The target was DNA topoisomerase IV from Flavobacteriaceae.

Target sequence: MKYLLRVFSFLLAIVSLTSCYEVTRNCTDFKTGTFEFEALVGTELTKTTFVRNDSIEIDYYKGVADTSTIRWINDCEYVVTKKNPKNQAERKSIHMKILSTDATSYMFEYKLVGESNKERGTAVKISDNTSR

Starting minibinder: DRPEGVWEKLNQRLKREILEALRRFLREEYRRSRNNPRRQEAMIELFRFAMREARDPEIDADELARRILRRARRNPEVRDLYPRVERILYDVRR

The predicted pose of the binder on its target:
Amino acid sequence: MKYLLRVFSFLLAIVSLTSCYEVTRNCTDFKTGTFEFEALVGTELTKTTFVRNDSIEIDYYKGVADTSTIRWINDCEYVVTKKNPKNQAERKSIHMKILSTDATSYMFEYKLVGESNKERGTAVKISDNTSR
Amino acid sequence: DRPEGVWEKLNQRLKREILEALRRFLREEYRRSRNNPRRQEAMIELFRFAMREARDPEIDADELARRILRRARRNPEVRDLYPRVERILYDVRR
Repeated sequence: MKYLLRVFSFLLAIVSLTSCYEVTRNCTDFKTGTFEFEALVGTELTKTTFVRNDSIEIDYYKGVADTSTIRWINDCEYVVTKKNPKNQAERKSIHMKILSTDATSYMFEYKLVGESNKERGTAVKISDNTSR
Repeated sequence: DRPEGVWEKLNQRLKREILEALRRFLREEYRRSRNNPRRQEAMIELFRFAMREARDPEIDADELARRILRRARRNPEVRDLYPRVERILYDVRR
């Protein structure tokens, strides 16, 4: 009983250490640039490219460019508002939050402003170029 | 899937919320119309129309609302409900 409890406690300690890792965020490295995001559209994996500078983001999908304004709340969080909304749904802003970063990629969380439902994704920075 | 896809997901949710709000409203009006079978039938037809239109992936929630309102305006048995339906559908989409 004592021996089994010690082994169990040690295993719990190991699991706890792996569960308590620090989230490393170098968010300013991803503030601007050209990025790529992969999405499953139907049965096809497609790539979406977007360009972000200090004030705008341009999203490219199947050759169509769409422009949004960007407002940074802090180093890791920003709000995206579509410049030319097609309908009432598109008038809602998106709250974006960078959760973690690697050397060339970041994981992010996004939701409509004023709502609690959140989604996640990963983007890869493919260049520092902001001019397209 | 994509962050910009959140707007399309919202549009589809708004279409569902339009149907739910309309269903709730028409169910109550249906009960108040027990002595008017033609009006009850018109309410059923209005809701069936809304469900059919909502299935079309090419229409957004704004167009769905417009189509529902147009159908309600054309039928004398439910035309008087138009202002209340209009308010309900506006509140859902705001």

All structures and binding outcomes here were predicted computationally, and none was measured in the lab.

Trial 1 made the replacement P3V in the binder's first helix, where the proline nestled against target residues F37, M96, F108 and Y110. With P3V, binding was predicted to be far poorer than for the starting design, which remained the reference (the best design so far). The variant could not be placed confidently on the target. Valine is also hydrophobic, so the loss may have reflected the proline ring's shape or its restraint on the backbone.

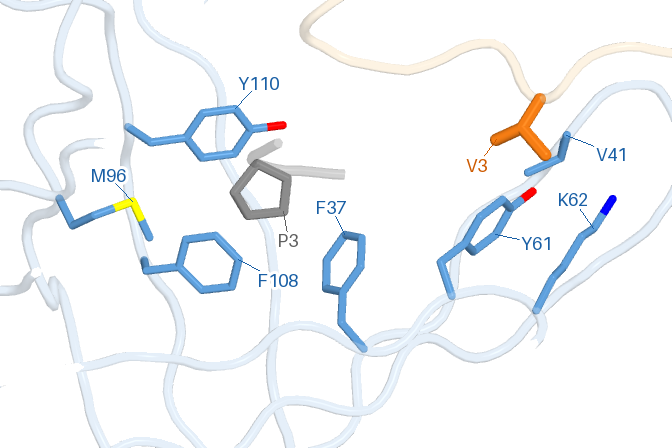
P3V overlaid on the reference pose near target F37, M96, F108 and Y110, with the old side chain gray, the new one orange and target residues blue. These views use one predicted model apiece and draw its polar contacts as dashes; only those that persist from model to model count as bonds in the text.

Trial 2 tried P3E, exchanging the same proline and its hydrophobic contacts for an acid. Following P3E, the binder was expected to bind less tightly than the reference. No reliable pose emerged, plausibly because a carboxylate is costly to bury among aromatic rings and a methionine.

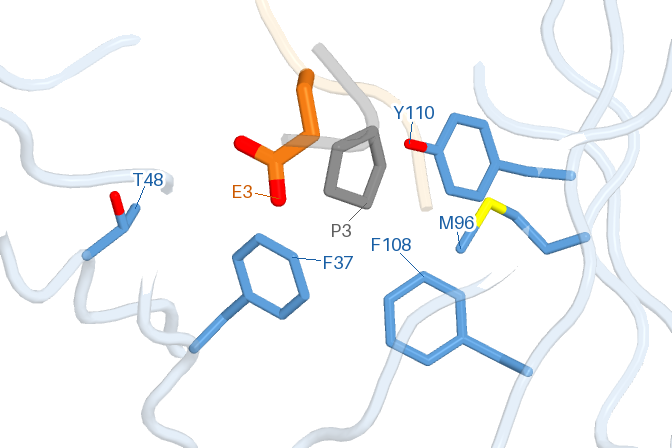
P3E overlaid on the reference pose near target F37, M96, F108 and Y110.

Trial 3 made D60Q in a binder loop, where the aspartate lay against target N87 and hydrogen-bonded to it. Relative to the reference, D60Q was predicted to be highly detrimental to binding. The binding mode became uncertain. Glutamine can form hydrogen bonds too, so this contact probably depended on aspartate's shorter reach or its charge.

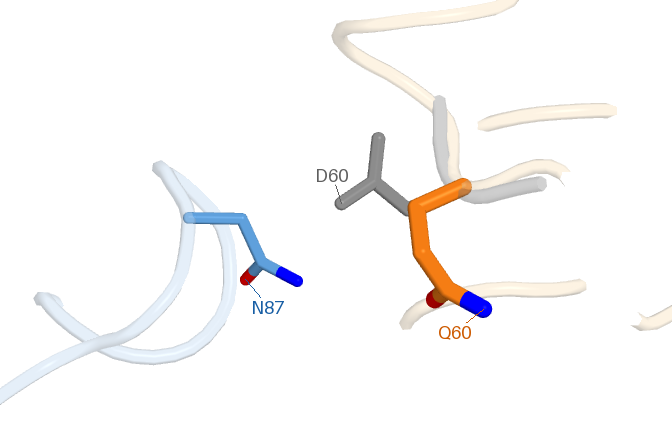
D60Q overlaid on the reference pose beside target N87.

Trial 4 paired R13A with R94K. Binder R13, in helix 1, formed a salt bridge with target E115, while the terminal R94 only grazed target K92. Following these replacements, the modelled binder bound more weakly. The pose shifted, leaving A13 brushing target N117 and E119, and K94 brushing E115 and S116. Binder L10 moved from target A89 and K92 to I94, Y110 and K111, and binder V6 lost target L112. Removing the salt bridge may have let the helix slide, though neither replacement was tested alone.

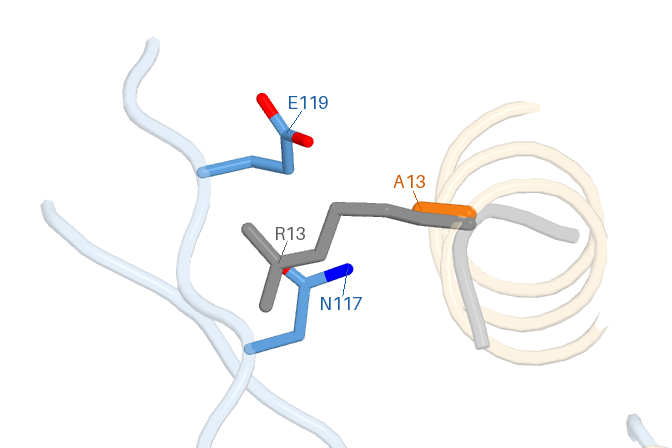
R13A near target N117 and E119, with the old binder overlaid on the new pose.

Trial 5 made E4G in helix 1, where the glutamate sat near another negative charge, target D59. The prediction for E4G came to a neutral change, and the reference kept E4. In a shifted pose, G4 lightly touched target F37, A39 and Y110, while binder R2 lost its packing against F37 and Y61. Relief from repulsion may have been offset by that loss or by glycine's low helix propensity.

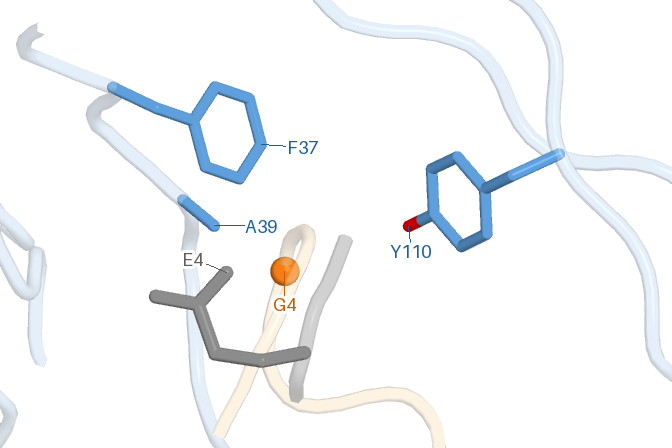
E4G near target F37, A39 and Y110, with the old binder overlaid on the new pose.

Trial 6 made D62E in helix 3, where the aspartate rested against target Q88 and hydrogen-bonded to its backbone. With D62E, predicted binding was poorer. There was no dependable pose to inspect. Since the charge was unchanged, the extra methylene probably put the carboxylate out of position for that bond.

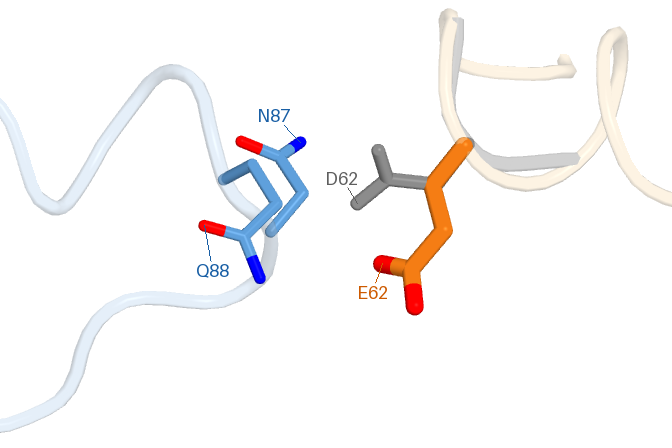
D62E overlaid on the reference pose beside target N87 and Q88.

Trial 7 combined N11I in helix 1 with R93S in helix 4. The old residues made only glancing contacts, with target A89 and Q88 respectively. Following this pair, the binder was expected to bind much less tightly. It had no convincing placement, and such faint original contacts did not explain the loss or show which replacement caused it.

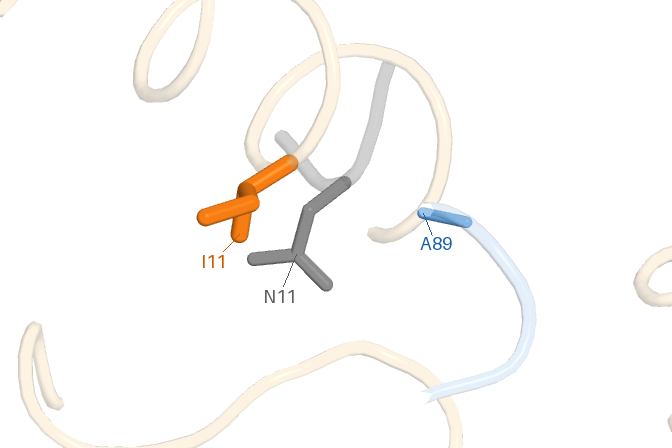
N11I overlaid on the reference pose beside target A89.

Trial 8 made R93L alone, changing the arginine that skimmed target Q88. Relative to the reference, R93L was predicted to be beneficial for binding, and this variant became the new reference. Leucine also just skimmed Q88, so the contacts offered no explanation. An effect on the binder's own fourth helix was one possibility.

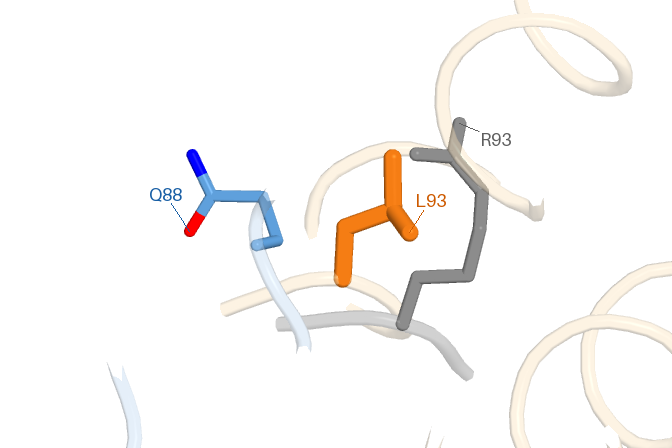
R93L beside target Q88.

Trial 9 combined D60Q with L93Q, replacing the aspartate bonded to target N87 and the new leucine near target Q88. Following both, the modelled binder bound far more weakly. Its position on the target was unresolved. D60Q alone had been very damaging and could have accounted for this, leaving the effect of L93Q unknown.

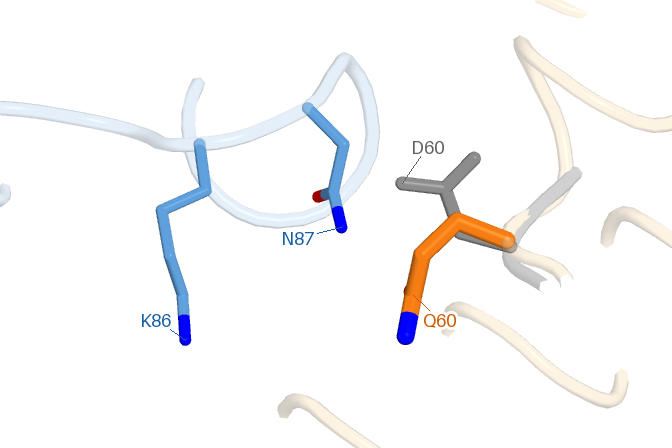
D60Q overlaid on the reference pose near target K86 and N87.

Trial 10 made N11D, at the helix 1 asparagine that lightly touched target A89. The prediction for N11D amounted to an improvement, so it joined R93L in the reference. D11 made only marginal contact with target N87 and A89. A negative charge might have suited this lysine-bearing stretch of the target, but no salt bridge appeared to support that idea.

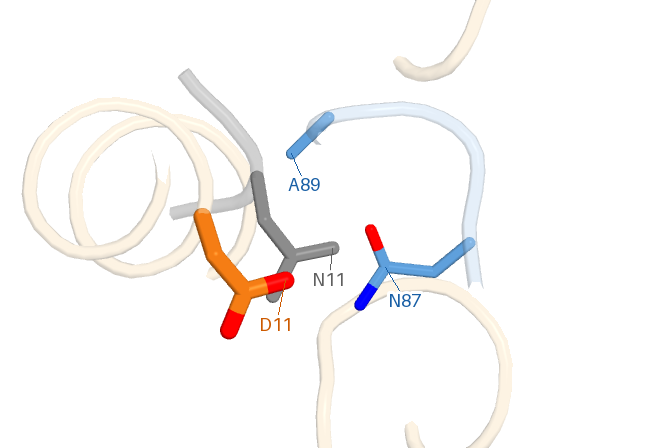
N11D near target N87 and A89.

Trial 11 paired K9A with D60L. Binder K9, in helix 1, formed a salt bridge with target E119, and D60 held its hydrogen bond to target N87. With both replacements, binding was predicted to be far poorer. No trustworthy pose was found. Neither new side chain could make the old polar interaction, a likely cause, although their shares of the loss could not be separated.

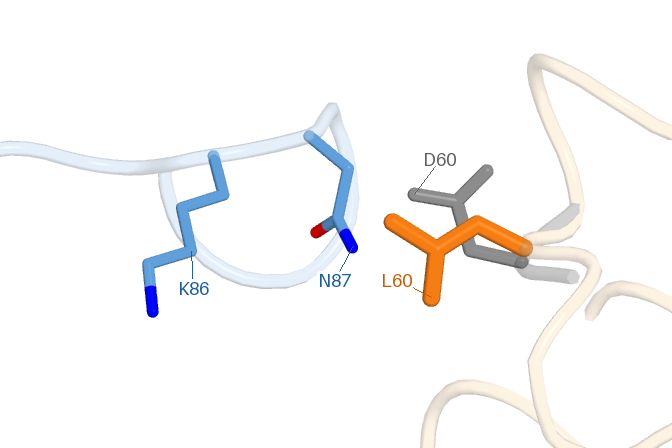
D60L overlaid on the reference pose near target K86 and N87.

Trial 12 made R13Y, at the arginine paired with target E115. Following R13Y, the binder was expected to hold the target less tightly. The tyrosine found no consistent partner, suggesting that the position needed arginine's charge and reach more than bulk.

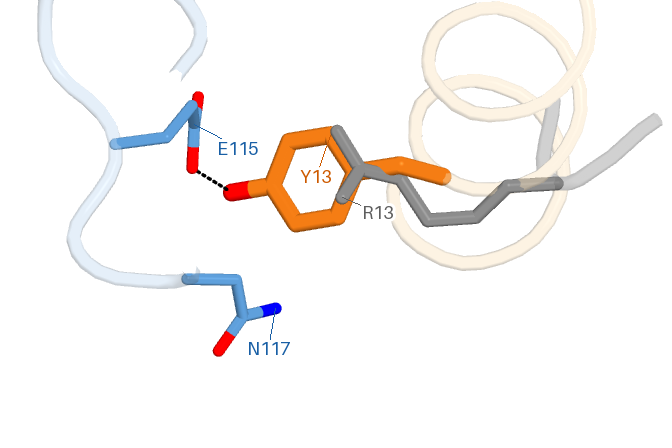
R13Y near target E115 and N117.

Trial 13 made K9P, at the lysine paired with target E119. Compared with the reference, K9P was predicted to be severely detrimental to binding. The complex could not be modelled with confidence. Besides removing the salt bridge, a proline within a helix lacks the backbone NH needed for hydrogen bonding, so it may have distorted the main binding segment.

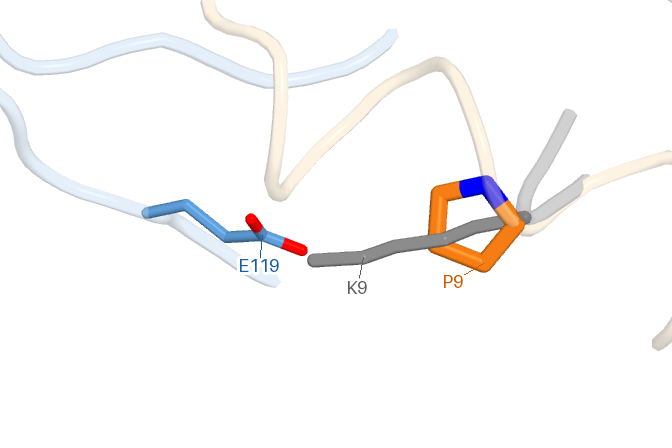
K9P overlaid on the reference pose beside target E119.

Trial 14 made P3A. In the model of the current reference, this proline only brushed target I94. Following P3A, computed binding was weaker. Alanine made slight contact with target I94 and Y110, a difference too small to explain much. Losing proline's rigidity near the start of the helix would fit this result as well as those for valine and glutamate.

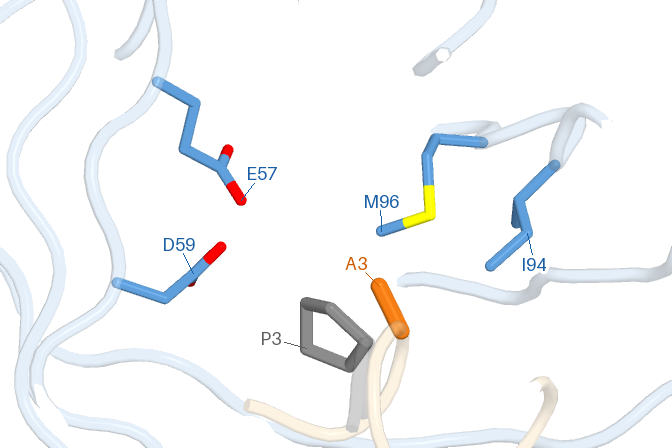
P3A near target E57, D59, I94 and M96.

Trial 15 combined E4R with the reversion D11N. Binder E4 lay against target Y61 and near the like-charged D59, while D11 grazed target N87 and A89. The predicted verdict on the pair was an improvement, and both were carried into the reference. R4 formed salt bridges with target E57 and D66, hydrogen-bonded to their backbones and to S68, and lay against D59. N11 just touched A89. This variant differed from the trial 8 design only by E4R and outranked it, which pointed to a gain from placing a long, positive side chain in an acidic patch.

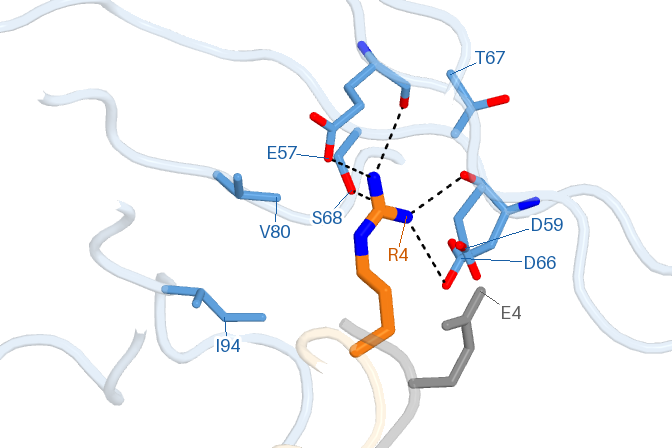
E4R among target E57, D59, D66 and S68.

Trial 16 paired D1R with R4S. The binder's N-terminal D1 made backbone hydrogen bonds to target L40 and Y110 and sat near the like-charged E119, while R4 engaged the acidic patch. With these replacements, predicted binding was far poorer. R1 gained a salt bridge to E119 but lost the backbone bonds, and S4 scarcely reached target D59 and I94. One new ion pair probably could not make up for the losses at both positions.

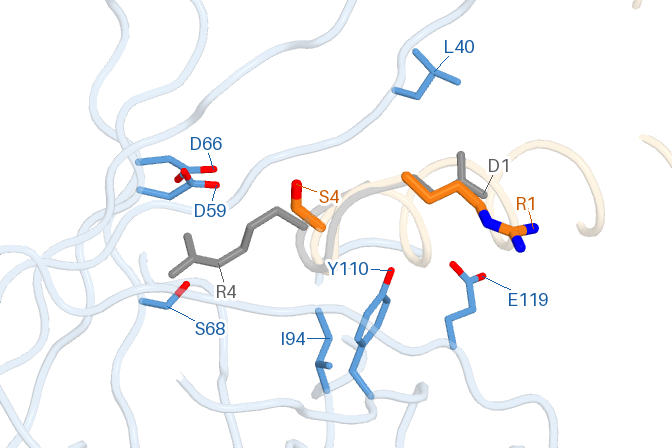
R4S and D1R near target L40, D59, D66, Y110 and E119.

Trial 17 combined R2P with D62A. Binder R2, in the N-terminal loop, lay against target F37 and Y61 and formed a salt bridge with D59. Binder D62 contacted target N87 and Q88 and hydrogen-bonded to the Q88 backbone. Following this pair, the binder was expected to bind much less tightly. No credible pose remained. Each replacement removed a polar group used at the interface, so either or both could have been responsible.

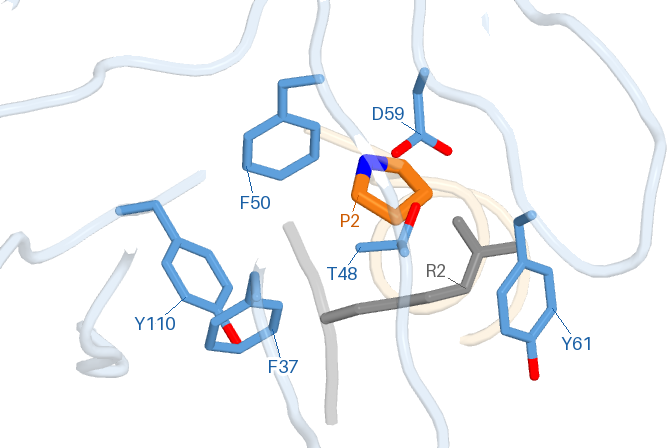
R2P overlaid on the reference pose near target F37, D59 and Y61.

The best design overall came from trial 15 and carried E4R and R93L. It had a confidently modelled interface and was predicted to bind far better than the start.

Its sequence: DRPRGVWEKLNQRLKREILEALRRFLREEYRRSRNNPRRQEAMIELFRFAMREARDPEIDADELARRILRRARRNPEVRDLYPRVERILYDVLR

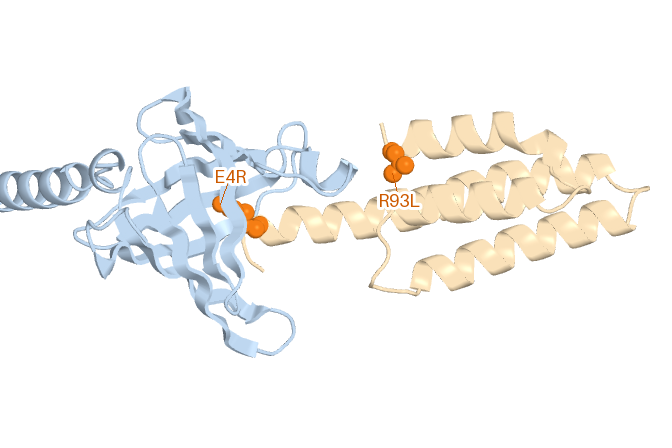
The whole final complex, with the target pale blue, the binder pale orange and the E4R and R93L side chains as orange spheres.

For this target, the predictions favored a first helix with a hydrophobic face flanked by positive charges. Binder P3, against target F37, F50, M96, F108 and Y110, outranked every alternative tried. Binder V6, W7, L10 and L14 covered the surface around target A89, I94 and L112, though none was varied. The preferred charges were arginine at position 4 for target E57 and D66, lysine at 9 for E119, and arginine at 13 for E115. Just before the helix, binder R2 paired with target D59 and D1 supplied backbone hydrogen bonds.

At target N87 and Q88, the predictions favored short aspartates at binder positions 60 and 62, where even similar but longer side chains fared worse. Leucine was preferred at 93 for reasons the contacts left open. The models argued against an acid facing the acidic patch, proline in the middle of helix 1, and uncharged replacements for the residues that formed salt bridges.